Target, a RelE/StbE family addiction module toxin from Pseudomonas: MPLEWSDQALDDLADIIDYVEQHNSNASVALQHKVGAATQRLSSIPYSYRSGRVPGTREMVVNSNYLLVYRVNGRIRILTLVHTRQQYPRNS

Starting antibody Fv, with heavy (HC) and light (LC) chains each numbered sequentially: VH: QVQLVQSGAEVKKPGASVKVSCKAFGYTSRKPIMHWVRQAPGQGLEWVGWIKPKSGKTNYAQKFQGRVTMTRDTSISTAYMELSRLRSDDTAVYYCARETQVFKMFKIWGQGTMVTVSS VL: DIQMTQSPSSVSASVGDRVTIACRASESISGLLNWYQQRPGKAPQLLIYAAFSLNSGVPSRFSGSGSGTDFTLTINSLQPEDFATYYCQQYSGGLATFGGGTKLEIK

Predicted complex (target, then binder):
Amino acid sequence: MPLEWSDQALDDLADIIDYVEQHNSNASVALQHKVGAATQRLSSIPYSYRSGRVPGTREMVVNSNYLLVYRVNGRIRILTLVHTRQQYPRNS
Amino acid sequence: QVQLVQSGAEVKKPGASVKVSCKAFGYTSRKPIMHWVRQAPGQGLEWVGWIKPKSGKTNYAQKFQGRVTMTRDTSISTAYMELSRLRSDDTAVYYCARETQVFKMFKIWGQGTMVTVSS
Amino acid sequence: DIQMTQSPSSVSASVGDRVTIACRASESISGLLNWYQQRPGKAPQLLIYAAFSLNSGVPSRFSGSGSGTDFTLTINSLQPEDFATYYCQQYSGGLATFGGGTKLEIK
């Protein structure tokens, strides 16, 4: 199934990458690898992960710290990345 | 969105230097790395190097070490690539492109600058 | 430096065909493999990033796959606007490397 990232999700990932890279540049690269592998699995089995907290979305754990929020409508759209202990949906 | 606009075409003789500019338009809170990529007529893309606009730090492909200098003027959001001791095989279109932090992709490209080196 | 080899260097195809383009790295890479489309006289345009993900506005007939050293770009149901040259690109160790390109021509 085709997969794309929203601009918000790319910005969220960039913020996470910046934070991680400040502490360990190898961990930053490893995280991007894990995100890539996770989205590859997601493209193959888009309905296998849990229903999300926001109706119409699903959630996939990337590692112990982060999860992807996405929806499926003929294609997979990554909506945001959140920390597992972060409030979601965000106050807006 | 962000746009990159490059300086006009240049015709140079062997042994001369050329300086190509790339001006960024549009706001971004991120300071992405600027890359330079060239393409000789009928040939593929060849990476030249990058410059970090904030620090001015550079990294060049080994082929261009000693002949290329990349600079920037942050006050006018402009990056420069200067190539010295030009040879005929430096004839190419020279592109600037912005790297994103995520996935190291070149999402925004300039229109290209043709540099012709002929005797 | 990592070498990127694309195959084929050119391919002739008809509208409606399925085309697959391969890109091979000389050593295993991080999956930060990107694909670009370049039409004659134009700058390259980002098509696919991180091996699989479509850039905004890219039609779903384009898909990427692969890992490690072997990557592919597939175009299902080729359209007239798809006749262009395609490049893969990797980034590691502060260096970018492009494949040699694959020219897709109308039959």

All structures and changes in binding described here come from computation, not measurement.

## Trial 1: LC position 52

LC Phe52Met, in CDR-L2, is predicted to strengthen binding over the starting design. Phenylalanine rests against target Gln40, while methionine also reaches target Leu3 and Ser43, and the LC Gly66 backbone gains a hydrogen bond to Gln40. An aliphatic chain may fit this surface better than a flat ring. This design becomes the incumbent.

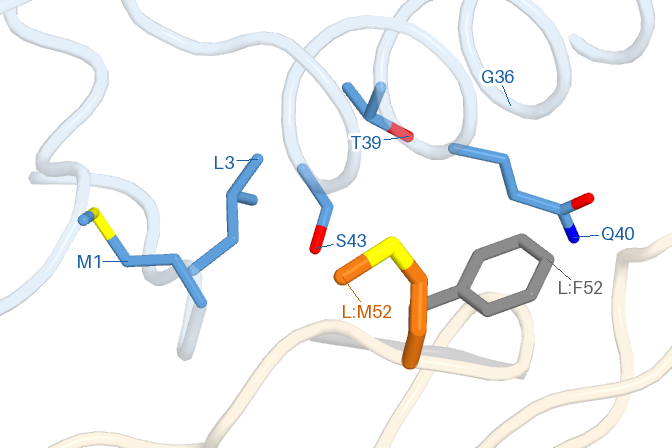
LC Phe52Met, with the old side chain in gray, the new one in orange, and target residues including Leu3, Gln40 and Ser43 in blue. The close-ups each come from a single predicted structure, whose polar contacts are dashed; the description keeps to bonds found in a majority of the models.

## Trial 2: HC 29 and LC 30

Together, HC Ser29Arg and LC Ser30Tyr are predicted to stabilize the complex. In CDR-H1, arginine forms a salt bridge with target Asp15 where serine had no lasting contact. In CDR-L1, tyrosine keeps serine's packing against target His33 but gives up its hydrogen bond. HC Phe103 also loses contact with target Leu10. The new charge pair may supply the gain, but neither edit is tested alone. Both carry forward.

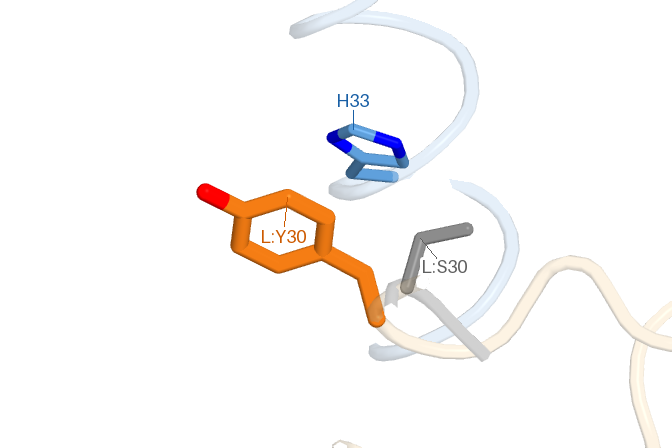
LC Ser30Tyr beside target His33.

## Trial 3: HC 101 and 102

The CDR-H3 pair HC Gln101Lys and HC Val102Met is disfavored by the calculation. Lysine replaces a loosely engaged glutamine and forms salt bridges with target Asp18 and Glu21. Methionine extends valine's packing from target Leu13 and Ala14 to Leu10 and Ile17. However, neighboring HC Phe103 loses its backbone hydrogen bond to target Gln32, suggesting that the longer side chains displace the loop. The incumbent stays.

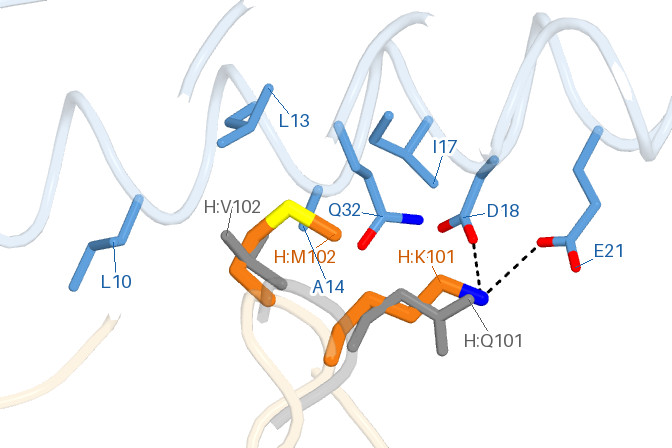
HC Gln101Lys and Val102Met among target residues including Leu13, Ala14, Asp18 and Glu21.

## Trial 4: LC position 53

LC Ser53Asp, in CDR-L2, is predicted to weaken binding and is dropped. Aspartate retains serine's hydrogen bond to target Trp5 and adds packing against Leu3 and Trp5, so the contacts do not explain the loss. Partly burying a charge beside these hydrophobic residues is one possible cost.

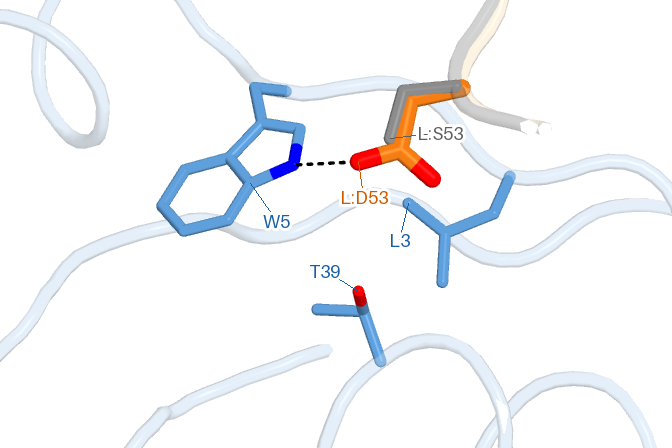
LC Ser53Asp with target Leu3, Trp5 and Thr39.

## Trial 5: HC 103 and LC 49

With HC Phe103His and LC Tyr49Arg, the design is expected to be a much weaker binder. In the incumbent, HC Phe103 of CDR-H3 nestles against target Trp5, Leu13 and Val35, while framework residue LC Tyr49 lies against Trp5 and hydrogen-bonds to its backbone. The variant cannot be placed reliably, so its contacts are unknown. More polar side chains plausibly suit this hydrophobic patch poorly, and neither is kept.

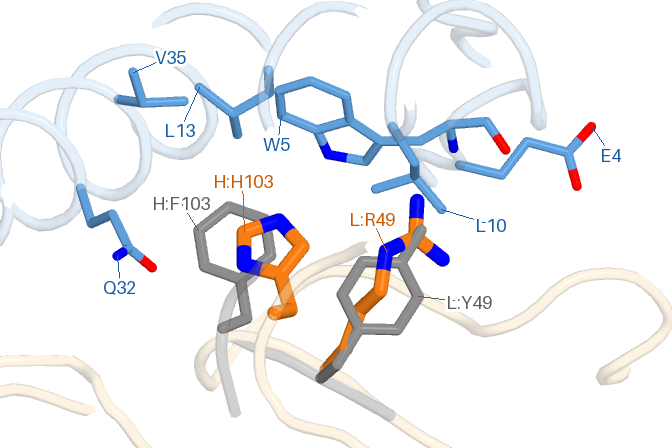
HC Phe103His and LC Tyr49Arg, overlaid on the earlier design's pose, with target Trp5, Leu13 and Val35.

## Trial 6: LC position 30

LC Tyr30Ile is computed to be unfavorable. Tyrosine's packing against target His33 gives way to a backbone hydrogen bond, and LC Leu32 loses its own contact with that histidine. HC Phe103 regains target Leu10, which apparently does not make up for the looser packing around His33. Tyrosine remains.

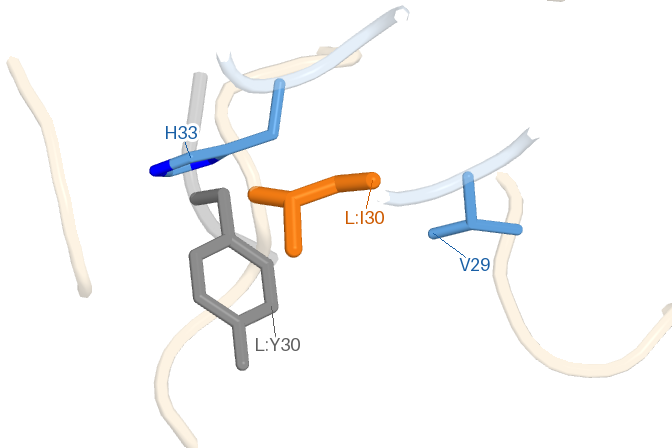
LC Tyr30Ile near target Val29 and His33.

## Trial 7: LC position 49

LC Tyr49Lys is predicted to destabilize the complex substantially. Lysine only grazes target Leu10, losing both the packing and the backbone hydrogen bond at target Trp5. HC Met105 also comes away from Leu10. A flexible, charged chain seems unable to replace the broad face of the ring, and the incumbent stands.

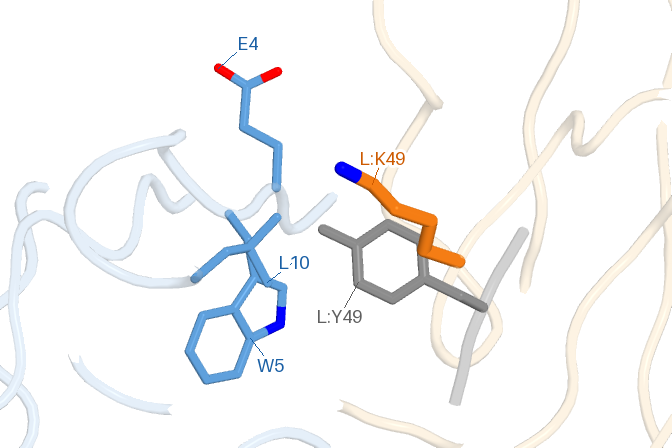
LC Tyr49Lys with target Glu4, Trp5 and Leu10.

## Trial 8: HC 30 and LC 52

Combining HC Arg30Met with LC Met52Ser is predicted to weaken binding. The CDR-H1 arginine forms salt bridges with target Asp11, Asp15 and Asp18, hydrogen-bonds to the Asp11 backbone and leans on Ala14. Uncharged methionine merely brushes Asp11 and Ala14. At LC 52, the small serine gives up most of the packing against target Leu3, Gln40 and Ser43. Either loss could matter, and both edits are discarded.

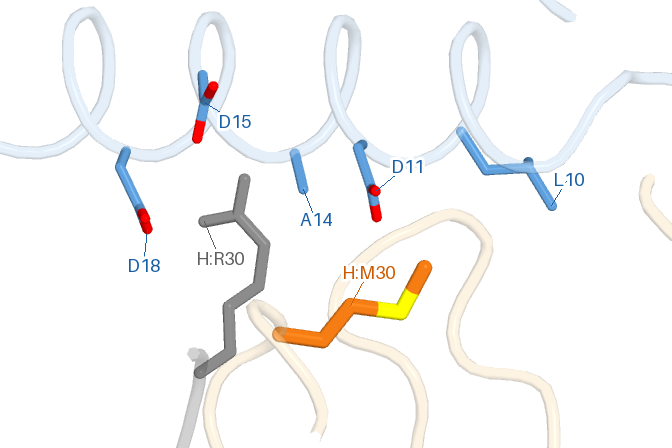
HC Arg30Met facing target Asp11, Ala14, Asp15 and Asp18.

## Trial 9: HC 29 and LC 32

The calculation disfavors HC Arg29Gly paired with LC Leu32Phe. Glycine removes the salt bridge to target Asp15, while phenylalanine in CDR-L1 keeps contact with target His33 and adds Gln32. The lost charge pair may outweigh the extra packing, though the ring could carry its own cost. Neither edit is adopted.

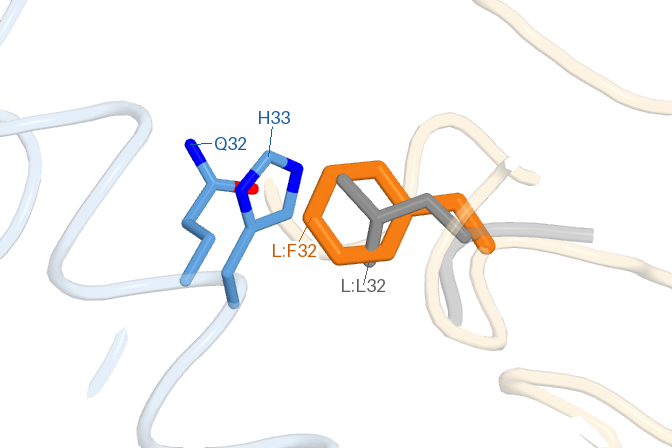
LC Leu32Phe beside target Gln32 and His33.

## Trial 10: LC position 49

LC Tyr49Glu is computed to be highly unfavorable. Glutamate makes only glancing contact with target Trp5 and loses the hydrogen bond to its backbone. Since lysine also fares badly, the likely problem is replacing the ring with a charged chain of either sign. Tyrosine stays.

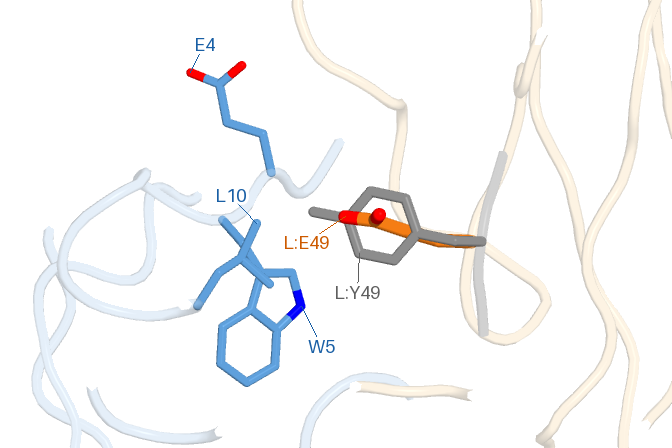
LC Tyr49Glu with target Glu4, Trp5 and Leu10.

## Trial 11: HC 30 and LC 53

HC Arg30Asn with LC Ser53Leu is predicted to weaken binding sharply. Short, neutral asparagine loses the salt bridges to the target's aspartates. Leucine exchanges the hydrogen bond to target Trp5 for packing against Leu3. Beyond the edited sites, LC Leu54 loses its backbone pairing with target Leu3, and LC Leu32 leaves target His33. This wider disruption cannot be assigned to one edit, and both are dropped.

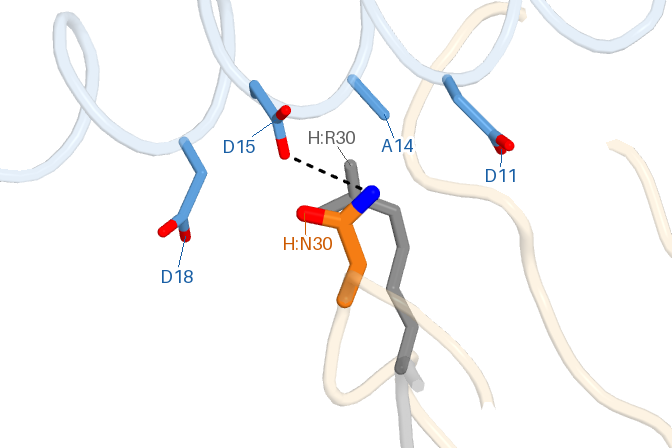
HC Arg30Asn facing target Asp11, Ala14, Asp15 and Asp18.

## Trial 12: HC 29 and LC 49

A design carrying HC Arg29Tyr and LC Tyr49Val is expected to be a far weaker binder. Neither new residue holds a contact, so their predecessors' links to target Asp15 and Trp5 disappear. HC Arg30 also loses target Ala14, Asp15 and Asp18, while LC Ser53 picks up target Leu3. Damage to both the acidic and hydrophobic patches may explain the size of the drop. The incumbent is unchanged.

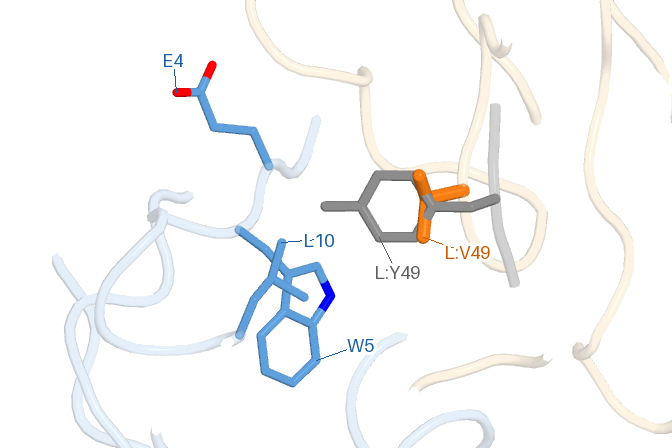
LC Tyr49Val with target Glu4, Trp5 and Leu10.

## Trial 13: HC 102 and LC 49

HC Val102Leu plus LC Tyr49Glu is strongly disfavored by the calculation and is set aside. The original valine sits against target Leu13 and Ala14, and the tyrosine against Trp5, but the variant's placement is too uncertain to assign new contacts. LC Tyr49Glu already carries a large penalty alone, so little can be learned about the leucine.

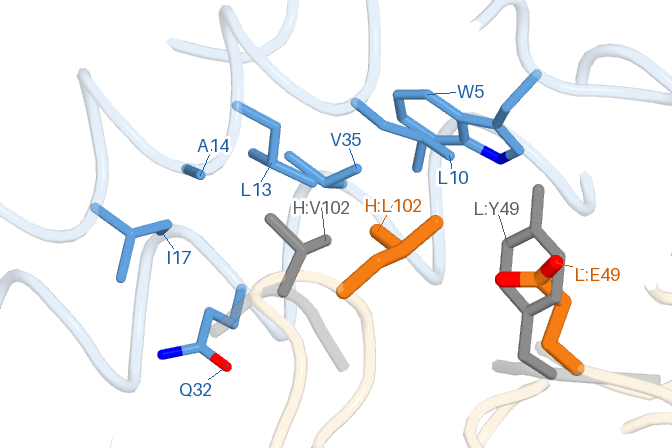
HC Val102Leu and LC Tyr49Glu with target residues including Trp5, Leu10, Leu13 and Ala14.

## Trial 14: LC position 52

LC Met52Ile is predicted to stabilize the complex and enters the incumbent. Isoleucine keeps contact with target Gln40, releases Leu3 and Ser43, and gains Thr39. Its branched, less flexible side chain may fit this part of the helix more snugly, which would make shape more important here than reach.

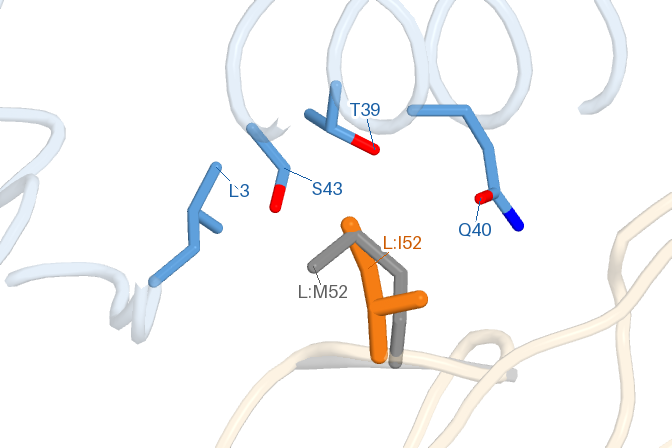
LC Met52Ile with target Leu3, Thr39, Gln40 and Ser43.

## Trial 15: HC position 30

HC Arg30His leaves predicted binding essentially unchanged. Histidine gives up arginine's salt bridges, but lies against target Ala14 and Asp15 and hydrogen-bonds to Asp15 and Asp18. Well-placed hydrogen bonds can apparently stand in for charge pairs here. With no clear gain, arginine stays.

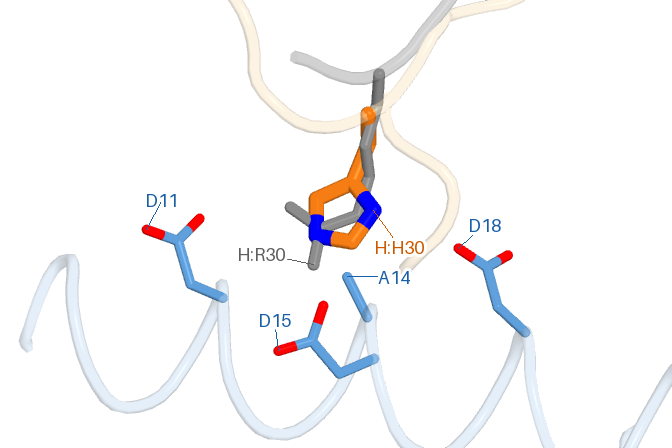
HC Arg30His facing target Asp11, Ala14, Asp15 and Asp18.

## Trial 16: HC 30 and LC 32

When HC Arg30His comes with LC Leu32Met, the result is computed to be unfavorable. Histidine now touches only target Ala14, while methionine preserves leucine's contact with target His33. HC Phe103 gains target Leu10 but loses its backbone hydrogen bond to Gln32, and LC Tyr49 regains one to the target Trp5 backbone. Histidine alone makes little difference, which points to the methionine or the combination. Neither edit is kept.

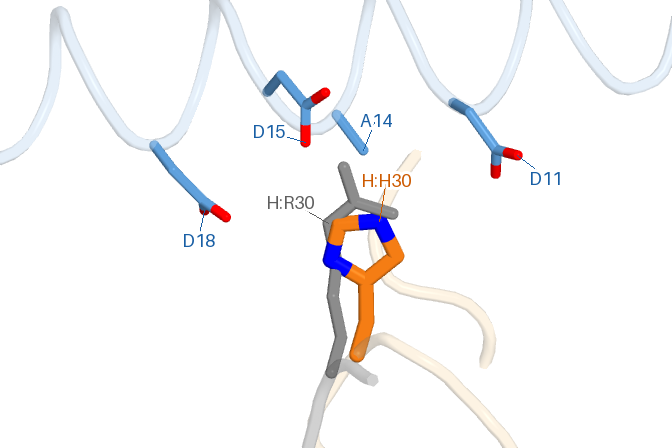
HC Arg30His alongside target Asp11, Ala14, Asp15 and Asp18.

## Trial 17: LC position 49

On its own, LC Tyr49Val is predicted to destabilize the complex. Valine loses the contact with target Trp5, although LC Ser53 gains packing against target Leu3. Hydrophobic character alone seems insufficient without the ring's size and reach, and tyrosine is retained.

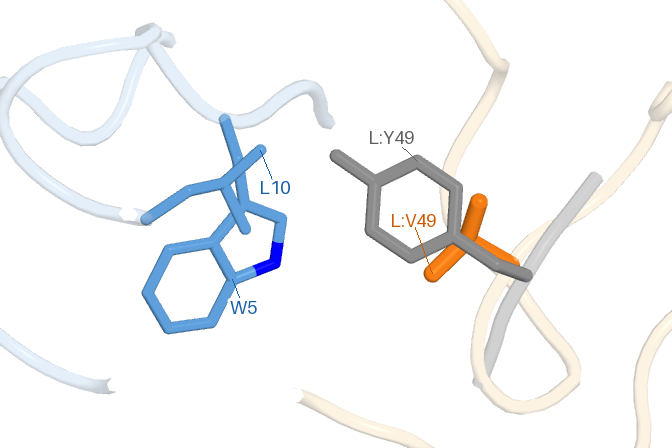
LC Tyr49Val near target Trp5 and Leu10.

## The final design and what the target wants

The best design is the incumbent from trial 14, which differs from the start by HC Ser29Arg, LC Ser30Tyr and LC Phe52Ile. It is expected to be a much stronger binder than the starting design, and its interface is modelled with confidence.

Final sequence: VH: QVQLVQSGAEVKKPGASVKVSCKAFGYTRRKPIMHWVRQAPGQGLEWVGWIKPKSGKTNYAQKFQGRVTMTRDTSISTAYMELSRLRSDDTAVYYCARETQVFKMFKIWGQGTMVTVSS VL: DIQMTQSPSSVSASVGDRVTIACRASESIYGLLNWYQQRPGKAPQLLIYAAISLNSGVPSRFSGSGSGTDFTLTINSLQPEDFATYYCQQYSGGLATFGGGTKLEIK

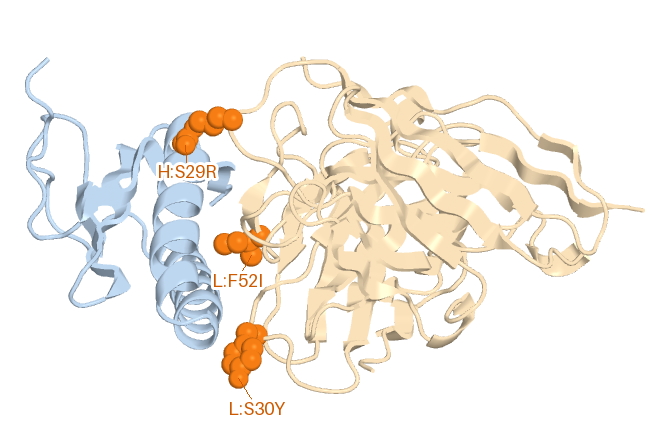
The whole final complex, with the target in pale blue, the binder in pale orange and side chains that differ from the start as orange spheres.

The predictions most clearly favor aromatic packing around target Trp5. Tyrosine at LC 49 outperforms lysine, glutamate and valine. HC Phe103 shares this hydrophobic patch, with HC Val102 on target Leu13 and Ala14 and HC Met105 on Leu10, though their individual contributions are not isolated.

Opposite target Asp11, Asp15 and Asp18, the calculations favor positive charge or well-placed hydrogen-bond donors: arginine at HC 29 and 30, with histidine a comparable option at HC 30. Other replacements there lose ground, though always alongside a second edit.

Elsewhere, the predictions prefer a branched aliphatic residue at LC 52 against target Thr39 and Gln40, a small neutral serine at LC 53 beside target Trp5, and LC Tyr30 and Leu32 against target His33. They argue against placing charges beside Trp5, and against adding side-chain contacts at the expense of the backbone hydrogen bonds from HC Phe103 to target Gln32 and from LC Leu54 to target Leu3.